# Designing a minibinder for a DUF192 protein

The target is a bacterial DUF192 domain-containing protein.

Target sequence: MLPTVKLGDQEVKLEVASSSEEIEHGLMYRTSMPETQGMVFLFHPHRPVAFWMYHTLISLDMLFVRDGKIVKICKQVPPCKSEDTSKCPTYPAESTIDVSEVIEVNGGYCDRHGVKEGDSVQFDFPSK

Starting binder: MRYLVVVWLKDGSVEQVEVDEPKEMEFSDDVLDVVLKNGSVVRIFVDKSKVKMAYVKPDGVYGN

Computed backbone of the complex, before any changes:
């Protein structure tokens, strides 16, 4: 069972990226993703991160989470299809941000469903 | 600024090697040479036939 989180007016099913390999791969090469599906990246313990769109083919909203709250949203982040990684911007721009999780959903999701910085999040991870 | 050379293997595993700022990468049969902007070369021993892809990213950059 995938974990879920309520984001705005919808419950979103989350693929989990927790291993080094999963976090590095992320949503690379996806050509589409269901509106109520996304990915949660786990950084336990929390640490400063920046995110990028290298080999990502769809637009995403990036939700940076710490202490159960969305501390930053990067909206409608565009694909980066360049083979030259130096041409792929990082997010947030020119900085890192200390997070325990990052959630990625389809670009524009936050505007369509009323998700704001400062919103609380509670992940429903299935117990063993 | 620190960088990571990320090497994806065909078996699904990934190796990451920390390097100083790179200029270019060159593959041969059993090595990946990372030429640094300072003129040094970092040599990573890896069988090219087992590599799915390799690239460089700044340290601390993840996801998508």
């Amino acid at each position: 069972m995938l974990p879920t989180v309520k984001l705005g007016d919808q419950e979103v099913k989350l693929e989990v990226a927790s291993s080094s390999e999963e976090i590095e791969h992320g949503l690379m090469y996806r050509t589409s993703m269901p509106e109520t599906q996304g990915m949660v990246f786990l950084f336990h313990p929390h640490r400063p991160v920046a995110f990028w769109m290298y080999h990502t083919l769809i637009s995403l909203d990036m939700l940076f989470v710490r202490d159960g709250k969305i501390v930053k949203i990067c909206k409608q982040v565009p694909p980066c299809k360049s083979e030259d990684t130096s041409k792929c911007p990082t997010y947030p721009a020119e900085s890192t941000i200390d997070v325990s999780e990052v959630i990625e959903v389809n670009g524009g999701y936050c505007d369509r469903h009323g998700v704001k910085e400062g919103d609380s999040v509670q992940f429903d991870f299935p117990s063993k | 600024m620190r960088y990571l050379v990320v090497v994806w293997l065909k078996d699904g595993s990934v190796e990451q090697v920390e390097v100083d700022e790179p200029k270019e990468m060159e593959f041969s049969d059993d090595v990946l040479d990372v030429v640094l902007k300072n003129g040094s070369v970092v040599r990573i021993f890896v069988d090219k036939s087992k590599v799915k892809m390799a690239y460089v990213k700044p340290d601390g950059v993840y996801g998508n």

All structures and effects here are computed rather than measured, with each effect drawn from a comparison of predicted interfaces.

## 1. F27L + K37E

The binder's Phe27, in strand 3, and Lys37, in a loop, have no lasting contact with the target. Does F27L + K37E strengthen binding?

No, predicted binding stays about the same. Neither new residue engages the target either, which probably explains the tie. The starting design remains the reference, the best design so far, which is replaced only when a candidate beats it.

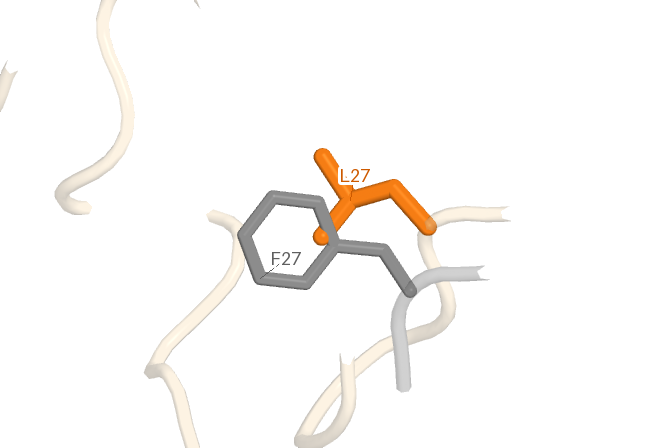
F27L, with the old side chain gray and the new one orange; target residues, blue in close-ups, are too distant to appear. Dashes in these pictures mark polar contacts in a single prediction; the description keeps to bonds found in a majority of the models.

## 2. V56P + N64G

In the binder's strand 6, the Val56 backbone hydrogen-bonds to target Thr85. The binder's terminal Asn64 hydrogen-bonds to target Leu27, Trp52, Tyr54 and Thr56 and rests against Met53. Does this candidate bind better or worse than the reference?

Better: predicted binding improves, and both substitutions enter the reference. Pro56 keeps the Thr85 bond. Gly64 gives up the side-chain contacts but retains backbone bonds to Leu27 and Trp52 and adds one to target Glu104. Binder Tyr55 stops packing against target Glu24. Glycine may seat the tail more comfortably, or proline may stiffen the strand; their contributions cannot be separated.

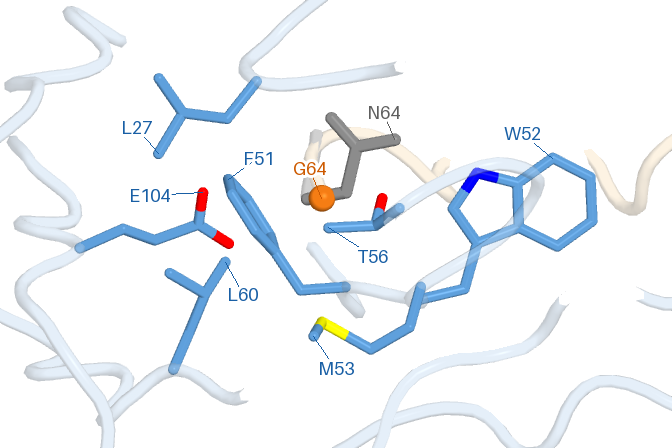
N64G beside target Leu27, Trp52, Thr56 and Glu104.

## 3. Y55R + Y62E

Binder Tyr55, in strand 6, hydrogen-bonds to target Glu24 and lies against Trp52, Tyr54 and Thr85. Tyr62, in the binder's tail, nestles among target Ile23, Phe43, Val49 and Phe51, hydrogen-bonds to Arg47, and pairs its backbone with Ala50 and Trp52. Would Y55R + Y62E help or hurt?

It is predicted to hurt badly, and no reliable bound structure emerges. Charged side chains are probably poor replacements for two rings on largely hydrophobic surfaces.

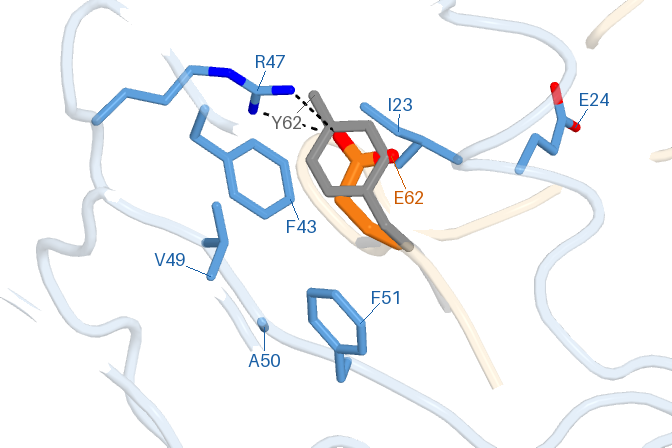
Y62E among target Ile23, Phe43, Arg47, Val49 and Phe51.

## 4. V14L + Y55W

Binder Val14, in strand 2, touches target Glu21, while Tyr55 hydrogen-bonds to target Glu24. Does V14L + Y55W bind more tightly or more loosely than the reference?

More loosely, the prediction says. Leu14 also reaches Glu24, and Trp55 adds packing on target Met28 but lacks tyrosine's hydrogen bond. Binder Gln16 now bonds to Glu24, while binder Val6 loses contact with it and Trp8 loses both glutamates. The bulkier pair may unsettle the fit against this target helix.

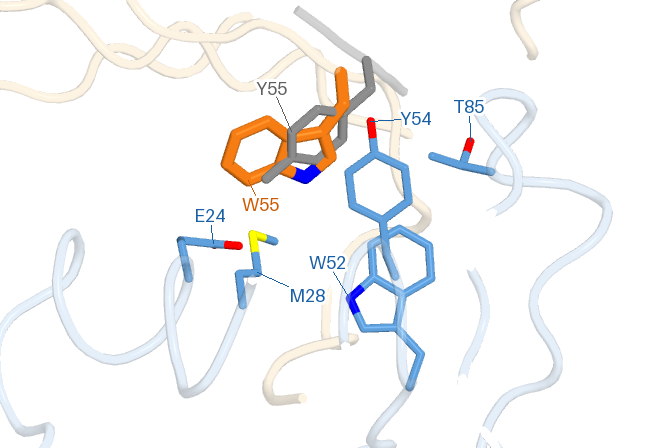
Y55W with target Glu24, Met28, Trp52, Tyr54 and Thr85.

## 5. Y55L + K57R

Binder Lys57, in strand 6, forms a salt bridge with target Glu24 and lies against Trp52, as does the ring of binder Tyr55. Does Y55L + K57R reduce affinity?

Yes, predicted affinity falls sharply, and the binder's placement becomes uncertain. Arginine preserves the charge, so leucine's lack of a ring and hydroxyl is a plausible cause, though arginine's different shape could also matter.

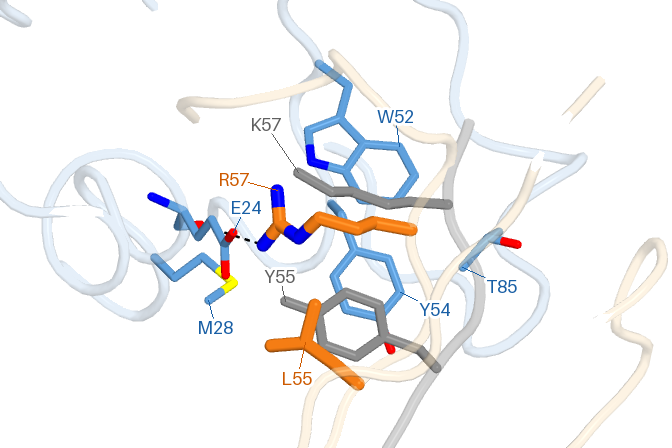
Y55L + K57R near target Glu24, Trp52 and Tyr54.

## 6. V14R + G64I

Binder Val14 touches target Glu21, and Gly64 makes backbone bonds to target Leu27, Trp52 and Glu104. Would you agree that V14R + G64I makes a better binder?

Disagree: it is expected to bind far worse, with no dependable docked arrangement. Arginine might seem suited to the nearby glutamates, but any benefit is invisible here. Branched isoleucine may crowd the end of the tail.

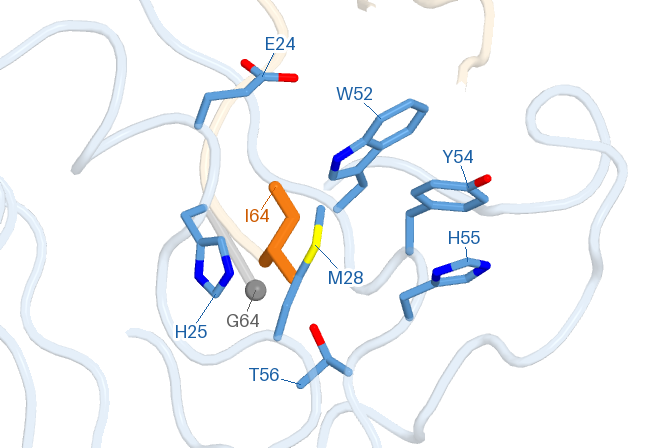
G64I near target His25, Met28, Trp52 and Thr56.

## 7. K57E + Y62R

Binder Lys57 pairs with target Glu24, and Tyr62 occupies the pocket around target Phe43 and Phe51. Does K57E + Y62R strengthen binding?

No, predicted binding is much weaker, and the complex cannot be modelled confidently. The likely problems are a negative charge facing Glu24 and a positive one in a hydrophobic pocket next to target Arg47.

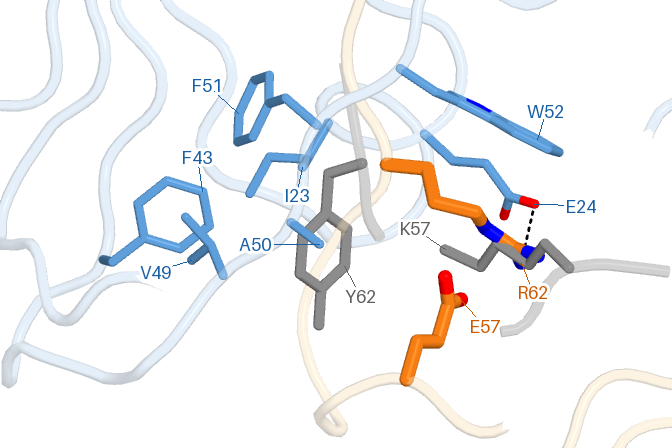
K57E + Y62R with target Ile23, Glu24, Phe43, Phe51 and Trp52.

## 8. W8V + G63S

Binder Trp8, in strand 1, covers target Glu21, Glu24 and His25. In the tail, Gly63 makes a backbone bond to target Ile23. Is this candidate better or worse than the reference?

Far worse, by prediction. Val8 has no lasting target contact. Ser63 trades the Ile23 bond for bonds to target Trp52 and the Glu24 backbone, and touches Met28. Binder Pro58 gains contact with Trp52, but Gly64 loses target Glu104. The new contacts apparently cannot offset a missing ring and a rearranged tail.

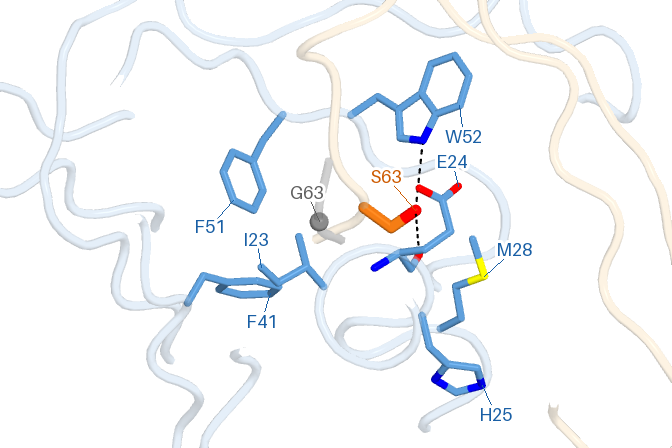
G63S among target Ile23, Glu24, Met28 and Trp52.

## 9. G12N + Y55M

Binder Gly12, in strand 2, only grazes target Glu21, whereas Tyr55 engages target Glu24, Trp52, Tyr54 and Thr85. Would G12N + Y55M help or hurt?

It hurts the modelled interaction greatly. Asn12 stays peripheral. Met55 keeps Trp52 and Tyr54 but loses Thr85 and the Glu24 hydrogen bond, although binder Gln16 and Tyr62 pick up contacts with Glu24. Position 55 is the likelier culprit, suggesting that hydrophobic bulk alone cannot replace tyrosine.

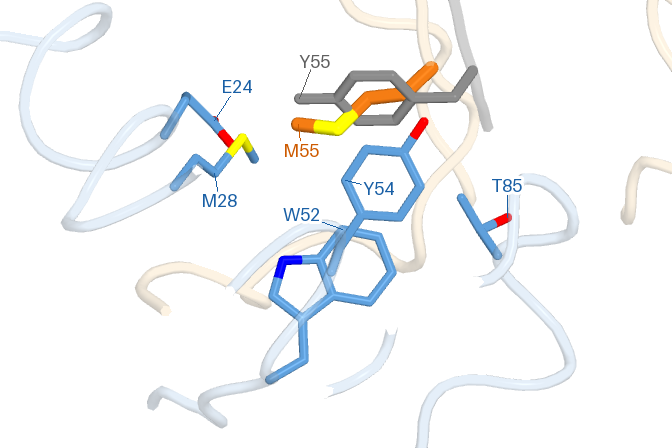
Y55M beside target Glu24, Trp52, Tyr54 and Thr85.

## 10. G60I + G63V

The binder's tail residues Gly60 and Gly63 bond backbone to backbone with target Ala50 and Ile23, respectively. Does G60I + G63V bind more tightly or more loosely?

Much more loosely, according to the prediction, which finds no convincing placement. Branched side chains need room and restrict backbone angles, so they may prevent the tail from following the target's surface.

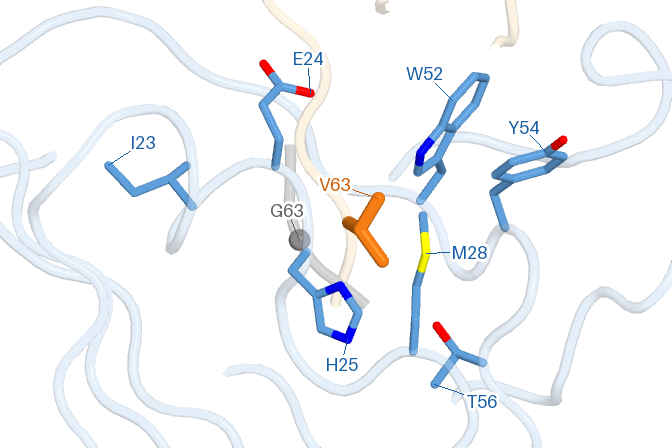
G63V near target Ile23, Glu24, Met28 and Trp52.

## 11. M53R + V61I

Binder Met53, in strand 6, rests on target Tyr29, and Val61, in the tail, touches target Trp52 and Thr90. Does M53R + V61I reduce affinity?

Yes, computed affinity drops steeply. Yet both residues keep their packing, Arg53 adds a hydrogen bond to Tyr29, and Ile61 also reaches target Ala50. These contacts do not explain the loss.

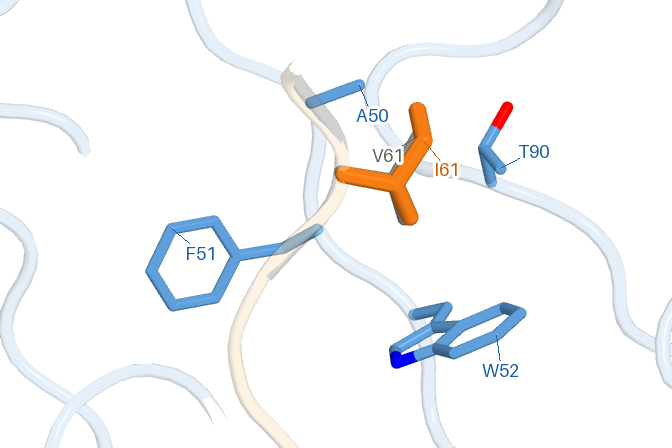
V61I against target Ala50, Trp52 and Thr90.

## 12. Q16H + G63I

Binder Gln16, in strand 2, brushes target Ser20 and Glu24, while Gly63 bonds to the backbone of target Ile23. Would you agree that Q16H + G63I improves on the reference?

Disagree: predicted binding is far worse, without a trustworthy bound structure. Gln16 is marginal, so suspicion falls on position 63, where serine and valine also accompanied large losses. There may be little room for a side chain.

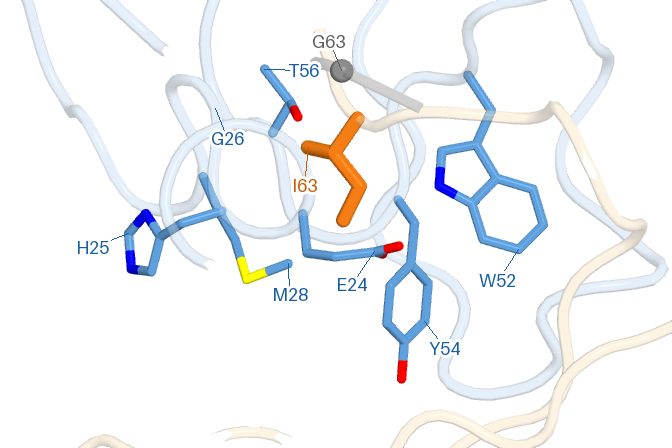
G63I near target Glu24, His25, Gly26 and Trp52.

## 13. Y55V + G64I

Binder Tyr55 spans target Glu24 and Trp52, and Gly64 ties the tail to target Leu27, Trp52 and Glu104. Does Y55V + G64I strengthen binding?

No, binding is expected to weaken greatly, and no position on the target is well supported. Valine lacks tyrosine's reach and hydroxyl, and isoleucine may again crowd the terminus. Either could account for the result.

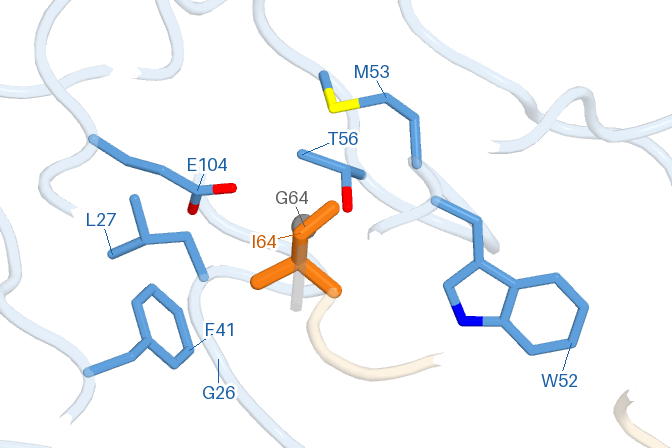
G64I among target Leu27, Phe41, Trp52 and Glu104.

## 14. V14M + M53E

Binder Val14 touches only target Glu21, and binder Met53 only target Tyr29. Does V14M + M53E bind better or worse than the reference?

Better: predicted binding improves, and the reference takes on both substitutions. Met14 stretches across target Ser20, Glu21 and Glu24, while Glu53 hydrogen-bonds to target Tyr29 and His55. A flexible side chain plausibly covers more of the helix, and a carboxylate suits two hydrogen-bond donors, but neither change is tested alone.

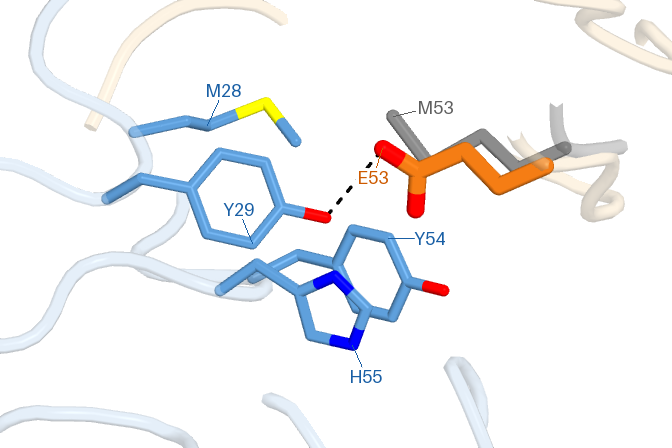
M53E beside target Tyr29 and His55.

## 15. M14R + K57F

Binder Met14 lies along target Ser20, Glu21 and Glu24, and Lys57 forms its salt bridge with Glu24. Would M14R + K57F help or hurt?

It is predicted to hurt severely, leaving the binding mode unresolved. Phenylalanine cannot form the salt bridge, and a positive charge at position 14 apparently does not compensate.

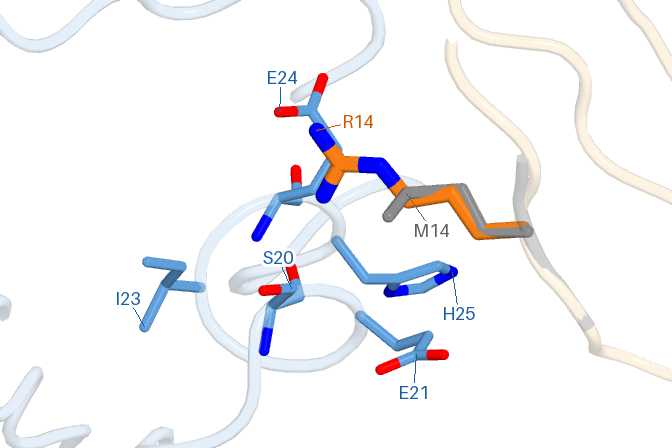
M14R laid onto the earlier design's pose, near target Ser20, Glu21 and Glu24.

## 16. Y55I + K57P

Binder Tyr55 and Lys57 both make polar contacts with target Glu24 and pack against Trp52. Does Y55I + K57P bind more tightly or more loosely?

Far more loosely in the prediction, which yields no credible complex. Neither new side chain can hydrogen-bond to Glu24, and a second proline beside binder Pro56 may distort the strand.

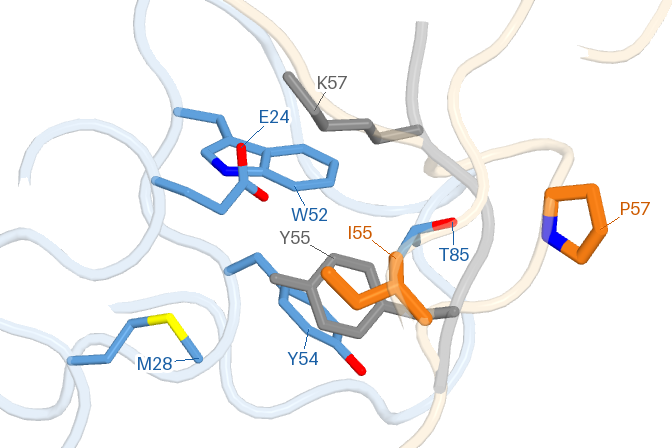
Y55I + K57P laid onto the earlier design's pose, near target Glu24, Trp52 and Tyr54.

## 17. Q16R + Y62A

Binder Gln16 skims target Glu24, and Tyr62 fills the pocket of target Ile23, Phe43, Val49 and Phe51, bonding to Arg47. Does Q16R + Y62A reduce affinity?

Yes, predicted affinity falls. Arg16 merely grazes target Ser20. Ala62 keeps the backbone bonds to target Ala50 and Trp52 but packs only against Phe51, and binder Glu53 loses its bond to target His55. The emptied pocket probably costs binding, while the backbone pairing may hold the tail in place.

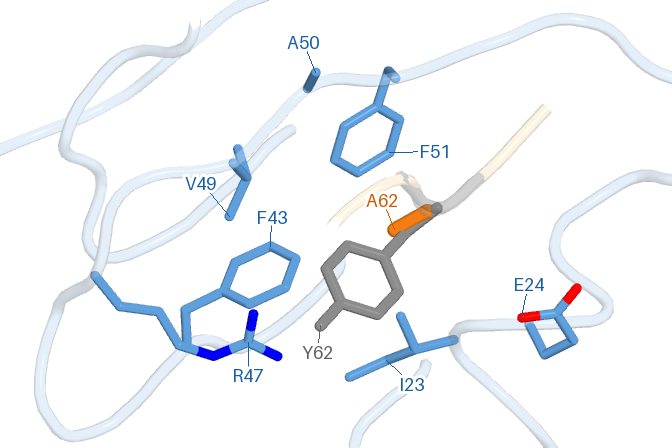
Y62A with target Ile23, Phe43, Arg47, Val49 and Phe51.

## What this target wants

The best design is candidate 14, carrying V14M + M53E + V56P + N64G. It is predicted to bind far better than the starting design, with a confidently modelled interface.

Final binder: MRYLVVVWLKDGSMEQVEVDEPKEMEFSDDVLDVVLKNGSVVRIFVDKSKVKEAYPKPDGVYGG

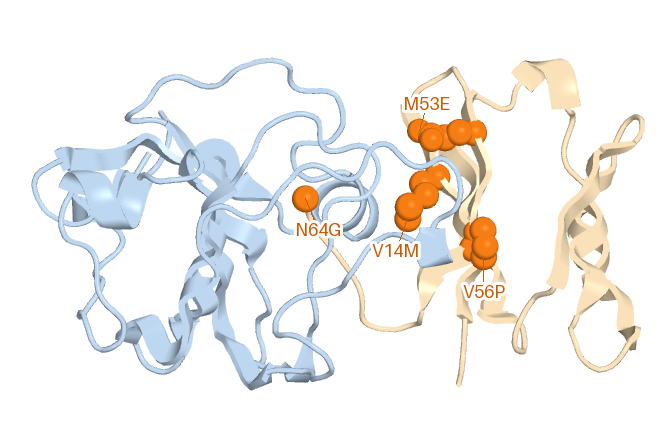
The final complex, with the target pale blue, the binder pale orange and the changed side chains as orange spheres.

Because substitutions come in pairs, preferences at single positions are inferences. The predictions favor a binder tail whose backbone bonds to target Ile23, Leu27, Ala50, Trp52 and Glu104, with glycines at 60, 63 and 64, valine at 61, and Tyr62 filling the hydrophobic pocket.

They also favor surrounding target Glu24 with the binder's Tyr55 hydroxyl and Lys57 charge, while Val6, Trp8 and Met14 cover its helix. Binder Glu53 suits target Tyr29 and His55, and Pro56 preserves the backbone bond to target Thr85.

The predictions argue against branched side chains in place of the tail's glycines, charge or a small residue at 62, shrinking Trp8, and replacing Tyr55 or Lys57.